# How a nanobody meets an antitoxin: questions at the interface

Starting nanobody: QVQLVESGGGLVQAGGSLRLSCVVSGSISSNNIMGWYRQAPGKQRELVAAILGSGTTYYVDSVKGRFTISKDNAKKTVYLQMNSLKPEDTADYFCNLVQRRLLVDAVWGQGTQVTVSS
Target: MKLNISRSAQKDLDRIENEVVLRISTKIYQLPQNPYPAGSQKLGGNKGYRIRISKYRVIYTIDKAGKLITITKVGHRKEVYR

What is the target, and where does the nanobody sit? The target is annotated as an addiction module antitoxin from the Microgenomates group. The binder is a nanobody of 118 residues, numbered sequentially along the chain. Its modelled site is mostly helical: the target's Gln10 and Leu13 lie at one end, Ile16 is in a loop, and a longer helix runs from Asn18 past Tyr29. The strand residues Leu3, Asn4 and Ile5 lie alongside.

In the starting model, binder CDR3 covers the Gln10 to Asn18 stretch through Arg101 and the greasy Ile5, Ser25 and Tyr29 area through Leu103. CDR1 and CDR2 meet the target's Asn18, Glu19 and Leu22. Framework residues reach Thr26, Tyr29 and Gln30.

How are the mutants compared? Each is judged against the parent sequence, meaning the best design so far, and replaces it only if predicted to be better. Structures and binding outcomes alike are computed; nothing here has been measured.

## CDR3 over Gln10 to Asn18

Should I expect Arg100Phe together with Arg101Tyr to boost binding?

Result: No, expect a large decline; the parent sequence stays. In the parent, Arg101 hydrogen-bonds through its own backbone to target Gln10, and through its side chain to the backbones of Leu13 and Ile16 and to Asn18. Arg100 has no steady contact. The mutant's placement cannot be modelled reliably. Tyr101 lacks arginine's charge and reach, which probably hurts.

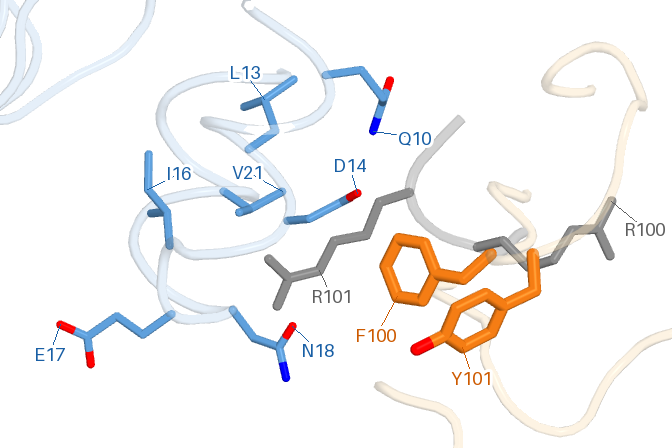
Arg100Phe and Arg101Tyr laid onto the earlier pose, with old side chains gray, new ones orange, and target residues including Gln10, Leu13, Ile16 and Asn18 blue. Each close-up shows one of several predicted models, with close polar atoms joined by dashes; the text counts only contacts that most of the models share.

Would the Val98Phe, Arg101Val mutant outcompete the parent sequence for the target?

Result: No, plausibly it would lose, and the parent sequence is kept. Val98 only grazes target Tyr29 beforehand, while Arg101 holds the hydrogen bonds just described. No trustworthy pose emerges for the mutant. Val101 is short and uncharged, so it probably cannot replace the arginine side chain's bonds, though the share due to Phe98 is unknown.

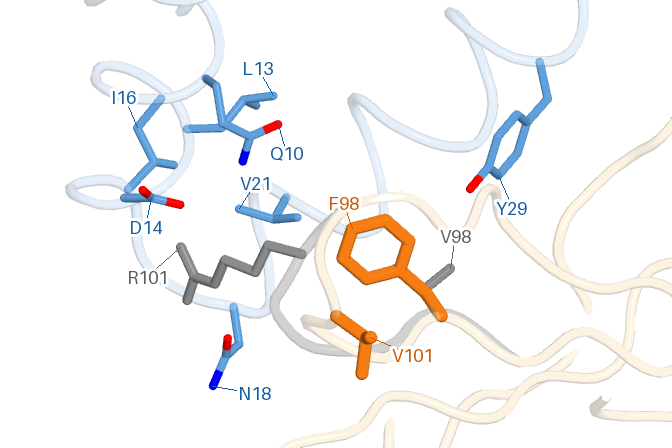
Val98Phe and Arg101Val laid onto the earlier pose, near target residues including Gln10, Asn18 and Tyr29.

## CDR2 position 58 and the CDR3 loop

What is the expected binding outcome of Tyr58Asp?

Result: Probably much diminished binding, so the parent sequence stands. Tyr58, in CDR2, rests against target Glu19 and Leu22. With Asp58 the model finds no dependable arrangement. Losing aromatic surface beside Leu22 may be part of the cost, but without a clear pose the contacts cannot settle it.

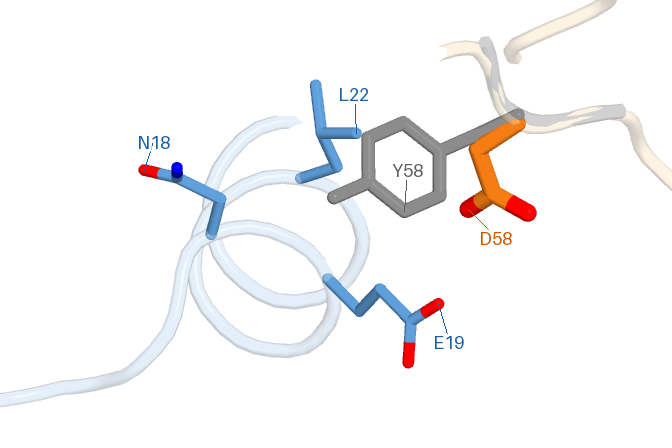
Tyr58Asp laid onto the earlier pose, beside target Asn18, Glu19 and Leu22.

Does the Asn96Glu, Ala106Pro mutant gain or lose affinity compared with the parent sequence?

Result: It is predicted to lose affinity, by a wide margin, and is not carried forward. Both CDR3 residues make only light contact with target Tyr29 in the parent, and neither replacement settles into a reliable position. Such slight contacts do not explain so large a drop. Proline's rigidity may disturb the loop, but the two mutations are not separated.

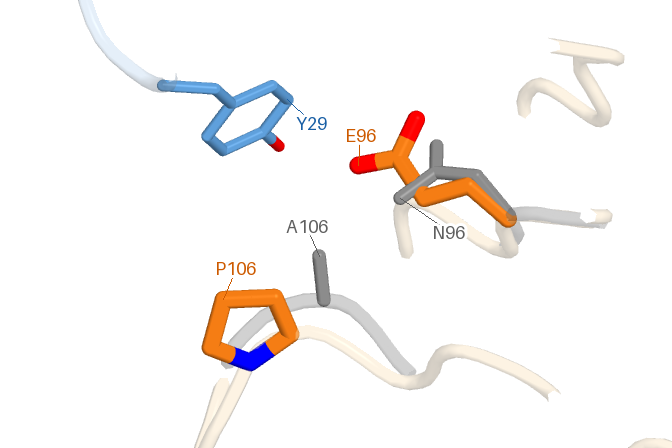
Asn96Glu and Ala106Pro laid onto the earlier pose, near target Tyr29.

Would you kindly tell me whether the Tyr58Lys, Arg101Trp mutant is predicted to improve on the parent sequence?

Result: No, it is predicted to be a large step backward, and the parent sequence remains. Tyr58 leaves its place against target Glu19 and Leu22, and Arg101 gives up its hydrogen bonds around Gln10 to Asn18. The modelled pose is unreliable. Trp101 is bulky and uncharged, so it probably cannot stand in for arginine; Lys58's part stays unresolved.

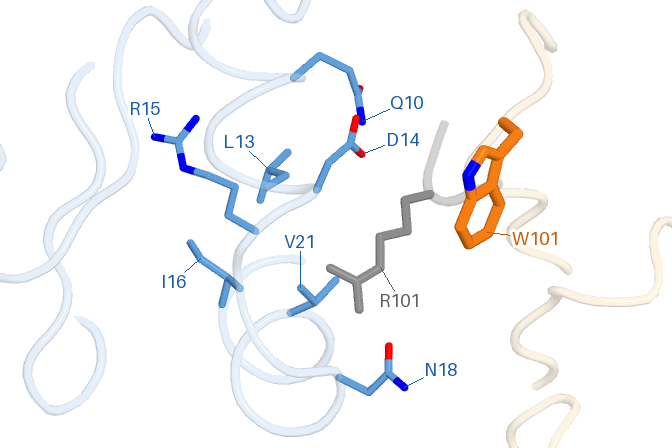
Arg101Trp laid onto the earlier pose, near target residues including Gln10, Leu13, Ile16 and Asn18.

Could Tyr58Asp combined with Arg100Asp cost the binder some of its grip on the target?

Result: No, the grip is predicted to tighten, and this mutant becomes the parent sequence. Asp58 now lies lightly against target Leu22 and Arg23, and Asp100 near Gln10 and Asp14. Elsewhere, binder Asn31 gains a hydrogen bond to Asn18, Arg101 rests on Asp14, and Leu103 reaches Ile28. Asp58 alone fares far worse, so its benefit appears to depend on Asp100. The contacts do not show why, but Asp58's charge at least suits nearby Arg23.

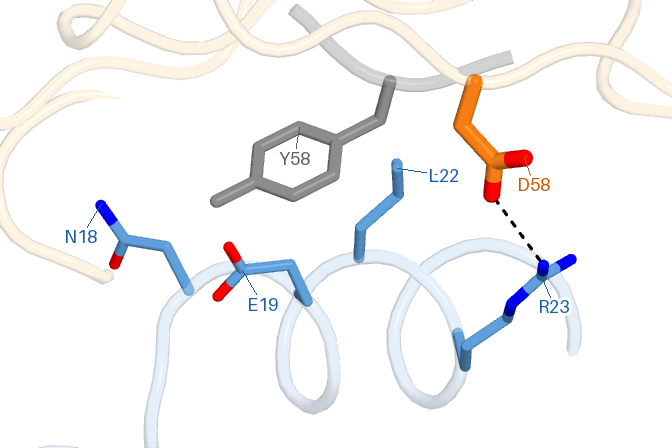
Tyr58Asp beside target Asn18, Glu19, Leu22 and Arg23.

## CDR1 and CDR2 beside CDR3

Should I expect Ile33Leu with Val98Ile to boost binding?

Result: No, expect a decline; the parent sequence stays. Leu33, in CDR1, still sits against target Leu22, as Ile33 does. Ile98 now presses on Tyr29, which Val98 only grazes, and Asp58 contacts Leu22. But Asn31 loses its hydrogen bond to Asn18, and Leu103 loses Leu13. Those losses may outweigh the extra greasy contact, though neither mutation is isolated here.

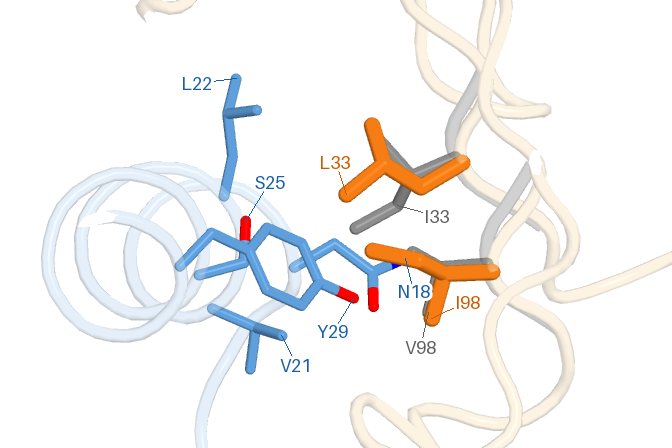
Ile33Leu and Val98Ile near target residues including Leu22, Ser25 and Tyr29.

Would the Thr56Ser, Arg101Lys mutant outcompete the parent sequence?

Result: Yes, plausibly it would, and it becomes the new parent sequence. Ser56 keeps Thr56's light touch on target Glu19. Lys101 keeps the backbone hydrogen bond to Gln10, side-chain bonds to the backbones of Asp14 and Ile16, and contact with Val21. It loses the bonds to Leu13 and Asn18 and the packing against Asp14. The positive charge is retained, but this shorter contact set does not explain the gain.

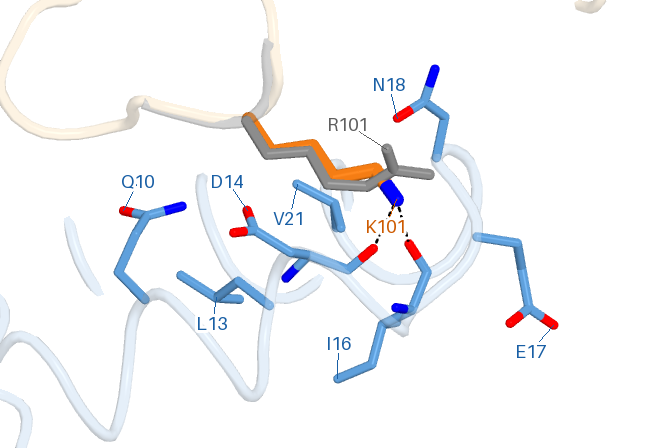
Arg101Lys near target residues including Gln10, Asp14, Ile16 and Val21.

What is the expected binding outcome of Ala50Phe plus Lys101Asn?

Result: Probably much diminished binding, so the parent sequence holds. Small Ala50, in CDR2, lies against target Leu22, while Lys101 bonds around Gln10, Asp14 and Ile16. The mutant yields no reliable pose. Asn101 is shorter than lysine and uncharged, a likely handicap; whether bulky Phe50 also does harm cannot be told apart.

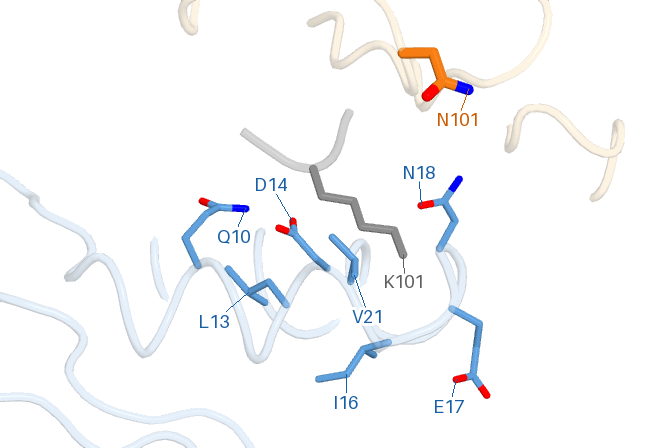
Lys101Asn laid onto the earlier pose, near target residues including Gln10, Asp14, Ile16 and Val21.

Does the Asn31Val, Asn96Val mutant gain or lose affinity compared with the parent sequence?

Result: It is predicted to lose a great deal of affinity, and the parent sequence is unchanged. Asn31 hydrogen-bonds to target Asn18; Asn96 only brushes Tyr29. Neither valine is placed with confidence. Valine's nonpolar side chain cannot make the bond asparagine makes at position 31, a probable but not isolated cause.

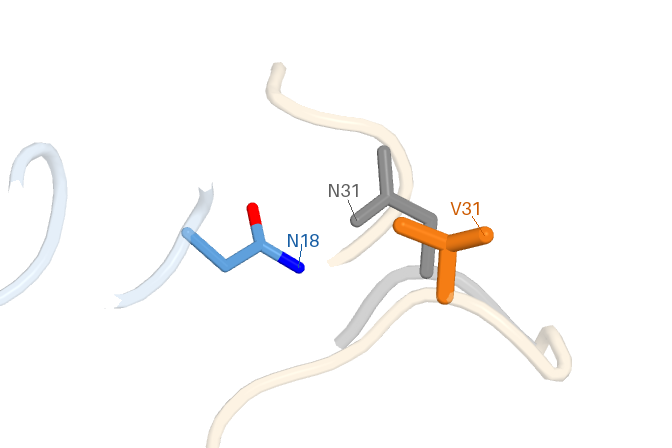
Asn31Val laid onto the earlier pose, beside target Asn18.

Would you kindly let me know whether Leu102Arg is predicted to improve on the parent sequence?

Result: Yes, an improvement is predicted, and Arg102 joins the parent sequence. Leu102 lies against target Gln10, while Arg102 touches it only lightly, so direct contact does not account for the gain. One plausible reason is that a charged side chain is more at ease than a greasy one beside polar Gln10. This mutation is tested alone, so the predicted benefit belongs to it.

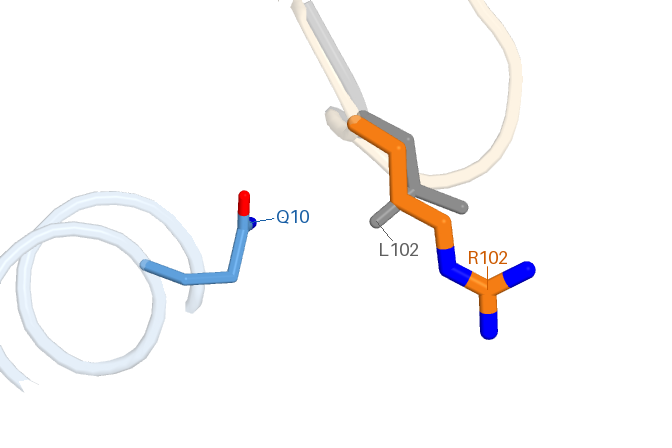
Leu102Arg beside target Gln10.

## The Asn18 and Leu22 patch

Could Ile33Leu cost the binder some of its grip on the target?

Result: Yes, the grip is predicted to loosen, and Ile33 stays in the parent sequence. Ile33 touches target Asn18 and Leu22; Leu33 keeps only Leu22. Binder Gln44 also loses its contact with Gln30, including a side-chain hydrogen bond to that residue's backbone, and Asp58 loses its salt bridge with Arg23. Isoleucine and leucine match in size and polarity, so the cost probably lies in these surrounding losses.

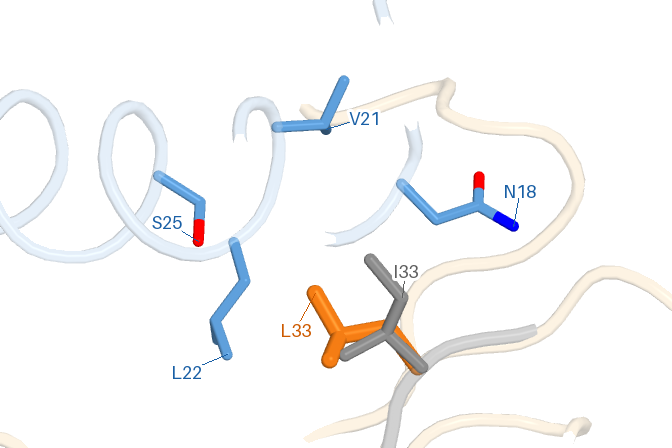
Ile33Leu near target Asn18, Val21, Leu22 and Ser25.

Should I expect Ile33Val with Lys101Leu to boost binding?

Result: No, expect a large decline; the parent sequence stays. The whole pose shifts. Val33 meets target Leu22 and Thr26, and Leu101 gathers greasy contacts with Ile5, Leu13, Val21 and Tyr29. Yet Lys101's hydrogen bonds to Gln10, Asp14 and Ile16 vanish. Added hydrophobic contact probably does not repay the lost charge and bonding, though the mutations arrive together.

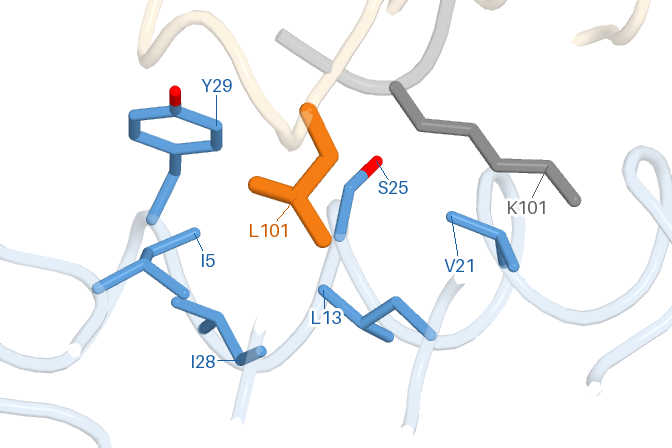
Lys101Leu with the old binder laid onto the new pose, near target residues including Ile5, Leu13, Val21 and Tyr29.

Would the Leu52Met mutant outcompete the parent sequence?

Result: Plausibly not; the two are predicted to be evenly matched, and Leu52 is kept. Both side chains, in CDR2, lie against target Asn18 and Glu19. Binder Ser56 gains a hydrogen bond to Glu19 without a visible payoff. Leucine and methionine are both hydrophobic and similar in size, which fits the even result.

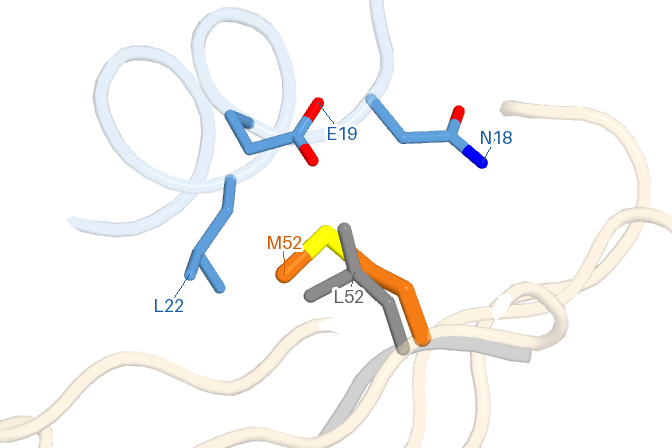
Leu52Met beside target Asn18, Glu19 and Leu22.

What is the expected binding outcome of Ile33Leu joined by Asp105Gly?

Result: Probably much diminished binding, so the parent sequence remains. Leu33 again keeps target Leu22 but not Asn18, Gln44 loses Gln30, and framework Leu47 loses Leu22. Position 105 touches nothing steadily before or after. Ile33Leu alone gives a smaller decline, so Asp105Gly seems to add to the damage, perhaps because glycine makes the CDR3 loop more flexible.

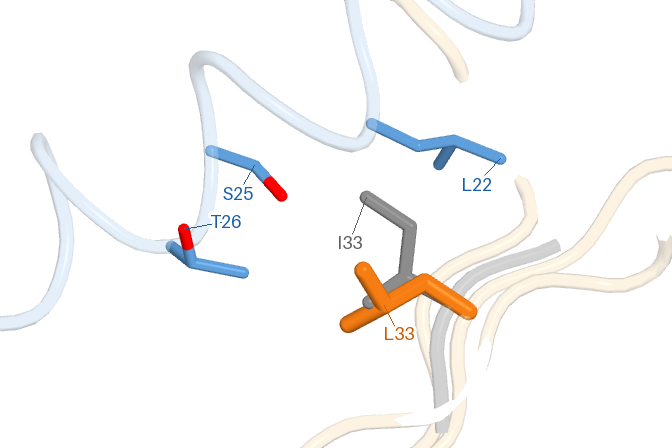
Ile33Leu with the old binder laid onto the new pose, near target Leu22, Ser25 and Thr26.

## CDR3 and CDR2 along the long helix

Does the Lys101Val, Leu103Ala mutant gain or lose affinity compared with the parent sequence?

Result: It is predicted to lose affinity heavily, and is set aside. Lys101 carries the bonds to target Gln10, Asp14 and Ile16. Leu103 nestles among Ile5, Leu13, Ser25, Ile28 and Tyr29, with a backbone hydrogen bond to Tyr29. The mutant has no dependable pose. It removes charge at 101 and bulk at 103, and either could be costly.

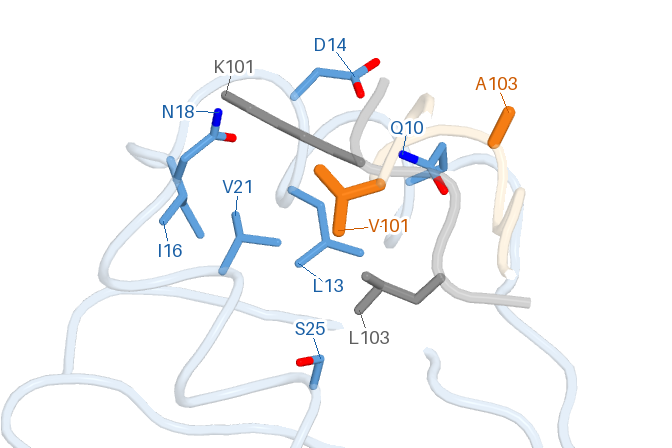
Lys101Val and Leu103Ala laid onto the earlier pose, near target residues including Gln10, Leu13, Asp14 and Ser25.

Would you kindly say whether the Asp58Trp, Ala106Val mutant is predicted to improve on the parent sequence?

Result: No, it is predicted to be a large step backward, and Asp58 stays. Asp58 forms a salt bridge with target Arg23; Trp58 rests on Leu22 instead. Val106 packs against Tyr29, and Arg102 gains a salt bridge with Asp14, but Asn31 loses its hydrogen bond to Asn18. Trading a charge that complements Arg23 for a neutral ring is a likely cost, with Val106's share unknown.

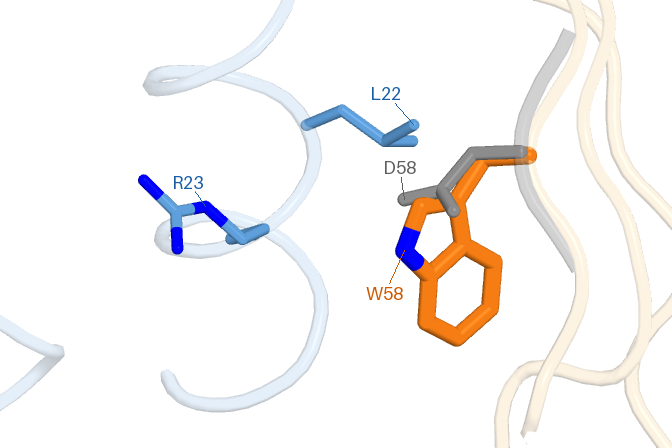
Asp58Trp beside target Leu22 and Arg23.

Could Ile33Leu with Lys101Arg cost the binder some of its grip on the target?

Result: Yes, the grip is predicted to loosen greatly, and the parent sequence is retained. Arg101 keeps lysine's hydrogen bonds and adds others, to the backbone of target Leu13 and to Asn18. Even so, Asn31 loses its bond to Asn18, and Gln44 its bond to Gln30. The drop exceeds that of Ile33Leu alone, hinting that arginine now suits position 101 less well than lysine, but Arg101's own contacts do not explain why.

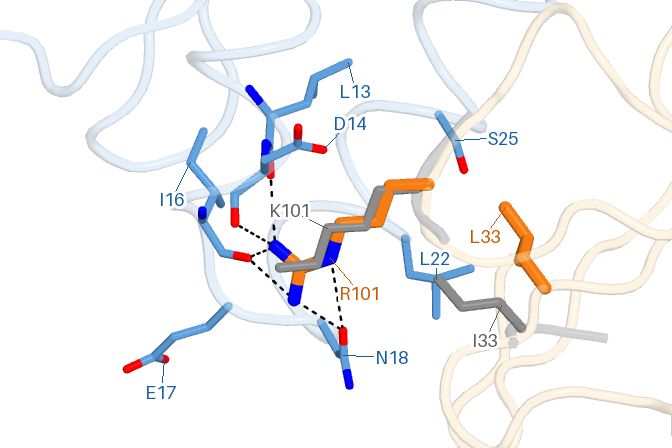
Ile33Leu and Lys101Arg near target residues including Leu13, Asp14, Asn18 and Leu22.

Should I expect Leu52Ile with Gln99Glu to boost binding?

Result: Yes, a boost is likely, and the mutant becomes the parent sequence. Ile52 keeps target Asn18 and exchanges Glu19 for Leu22, a greasy partner that probably suits it better. Ser56 now hydrogen-bonds to Glu19, while the backbones of Thr57 and Arg45 bond to Arg23 and Gln33. Tyr37 loses Thr26 and Tyr29. Residue 99 touches nothing steadily in either form, so its share is unclear.

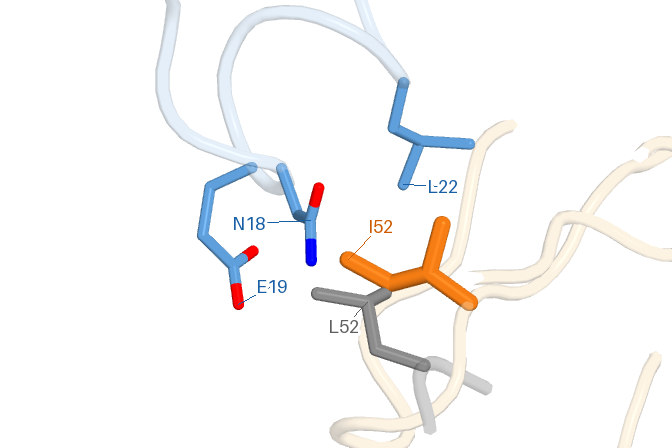
Leu52Ile beside target Asn18, Glu19 and Leu22.

## The whole interface

Which design is predicted to be best overall? It is this last parent sequence, which carries Leu52Ile, Thr56Ser, Tyr58Asp, Gln99Glu, Arg100Asp, Arg101Lys and Leu102Arg. Its predicted advantage over the starting nanobody is large, and its modelled interface is confident.

Final nanobody: QVQLVESGGGLVQAGGSLRLSCVVSGSISSNNIMGWYRQAPGKQRELVAAIIGSGSTDYVDSVKGRFTISKDNAKKTVYLQMNSLKPEDTADYFCNLVEDKRLVDAVWGQGTQVTVSS

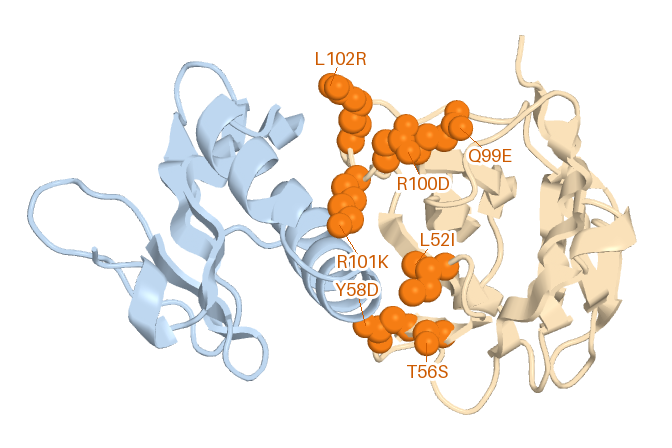
The whole final complex, with the target pale blue, the binder pale orange, and side chains that differ from the start shown as orange spheres.

## What this target wants from a binder

Which positions carry the interface? In CDR3, the predictions favor a long, positively charged side chain at 101, facing Gln10, Asp14 and Ile16. Lysine appears in the best design, while tyrosine, valine, tryptophan, asparagine and leucine all accompany losses, always alongside another mutation. Leu103 fills the greasy area around Ile5, Leu13 and Tyr29, and Val104 covers Leu3 and Ile5. Shrinking Leu103 looks risky, though it is tested only with a change at 101. Arginine at 102 is favored on its own evidence.

What suits the Asn18 to Thr26 stretch? Ile33 is worth keeping, since leucine alone is predicted to weaken binding. Asn31 offers a hydrogen bond to Asn18. Position 52 accepts hydrophobic side chains: methionine matches leucine, and isoleucine does well in company with Glu99. Asp58 pairs with Arg23, but is favored only once Asp100 is present.

What should be avoided? The predictions speak against uncharged replacements at 101 and against trading Asp58 for a large aromatic. They also urge caution at 96, 98, 105 and 106, where every mutant tried does worse despite slight or absent contacts, although none of those mutations is tested alone. More contact is not a reliable guide by itself: some mutants gain contacts and still lose ground.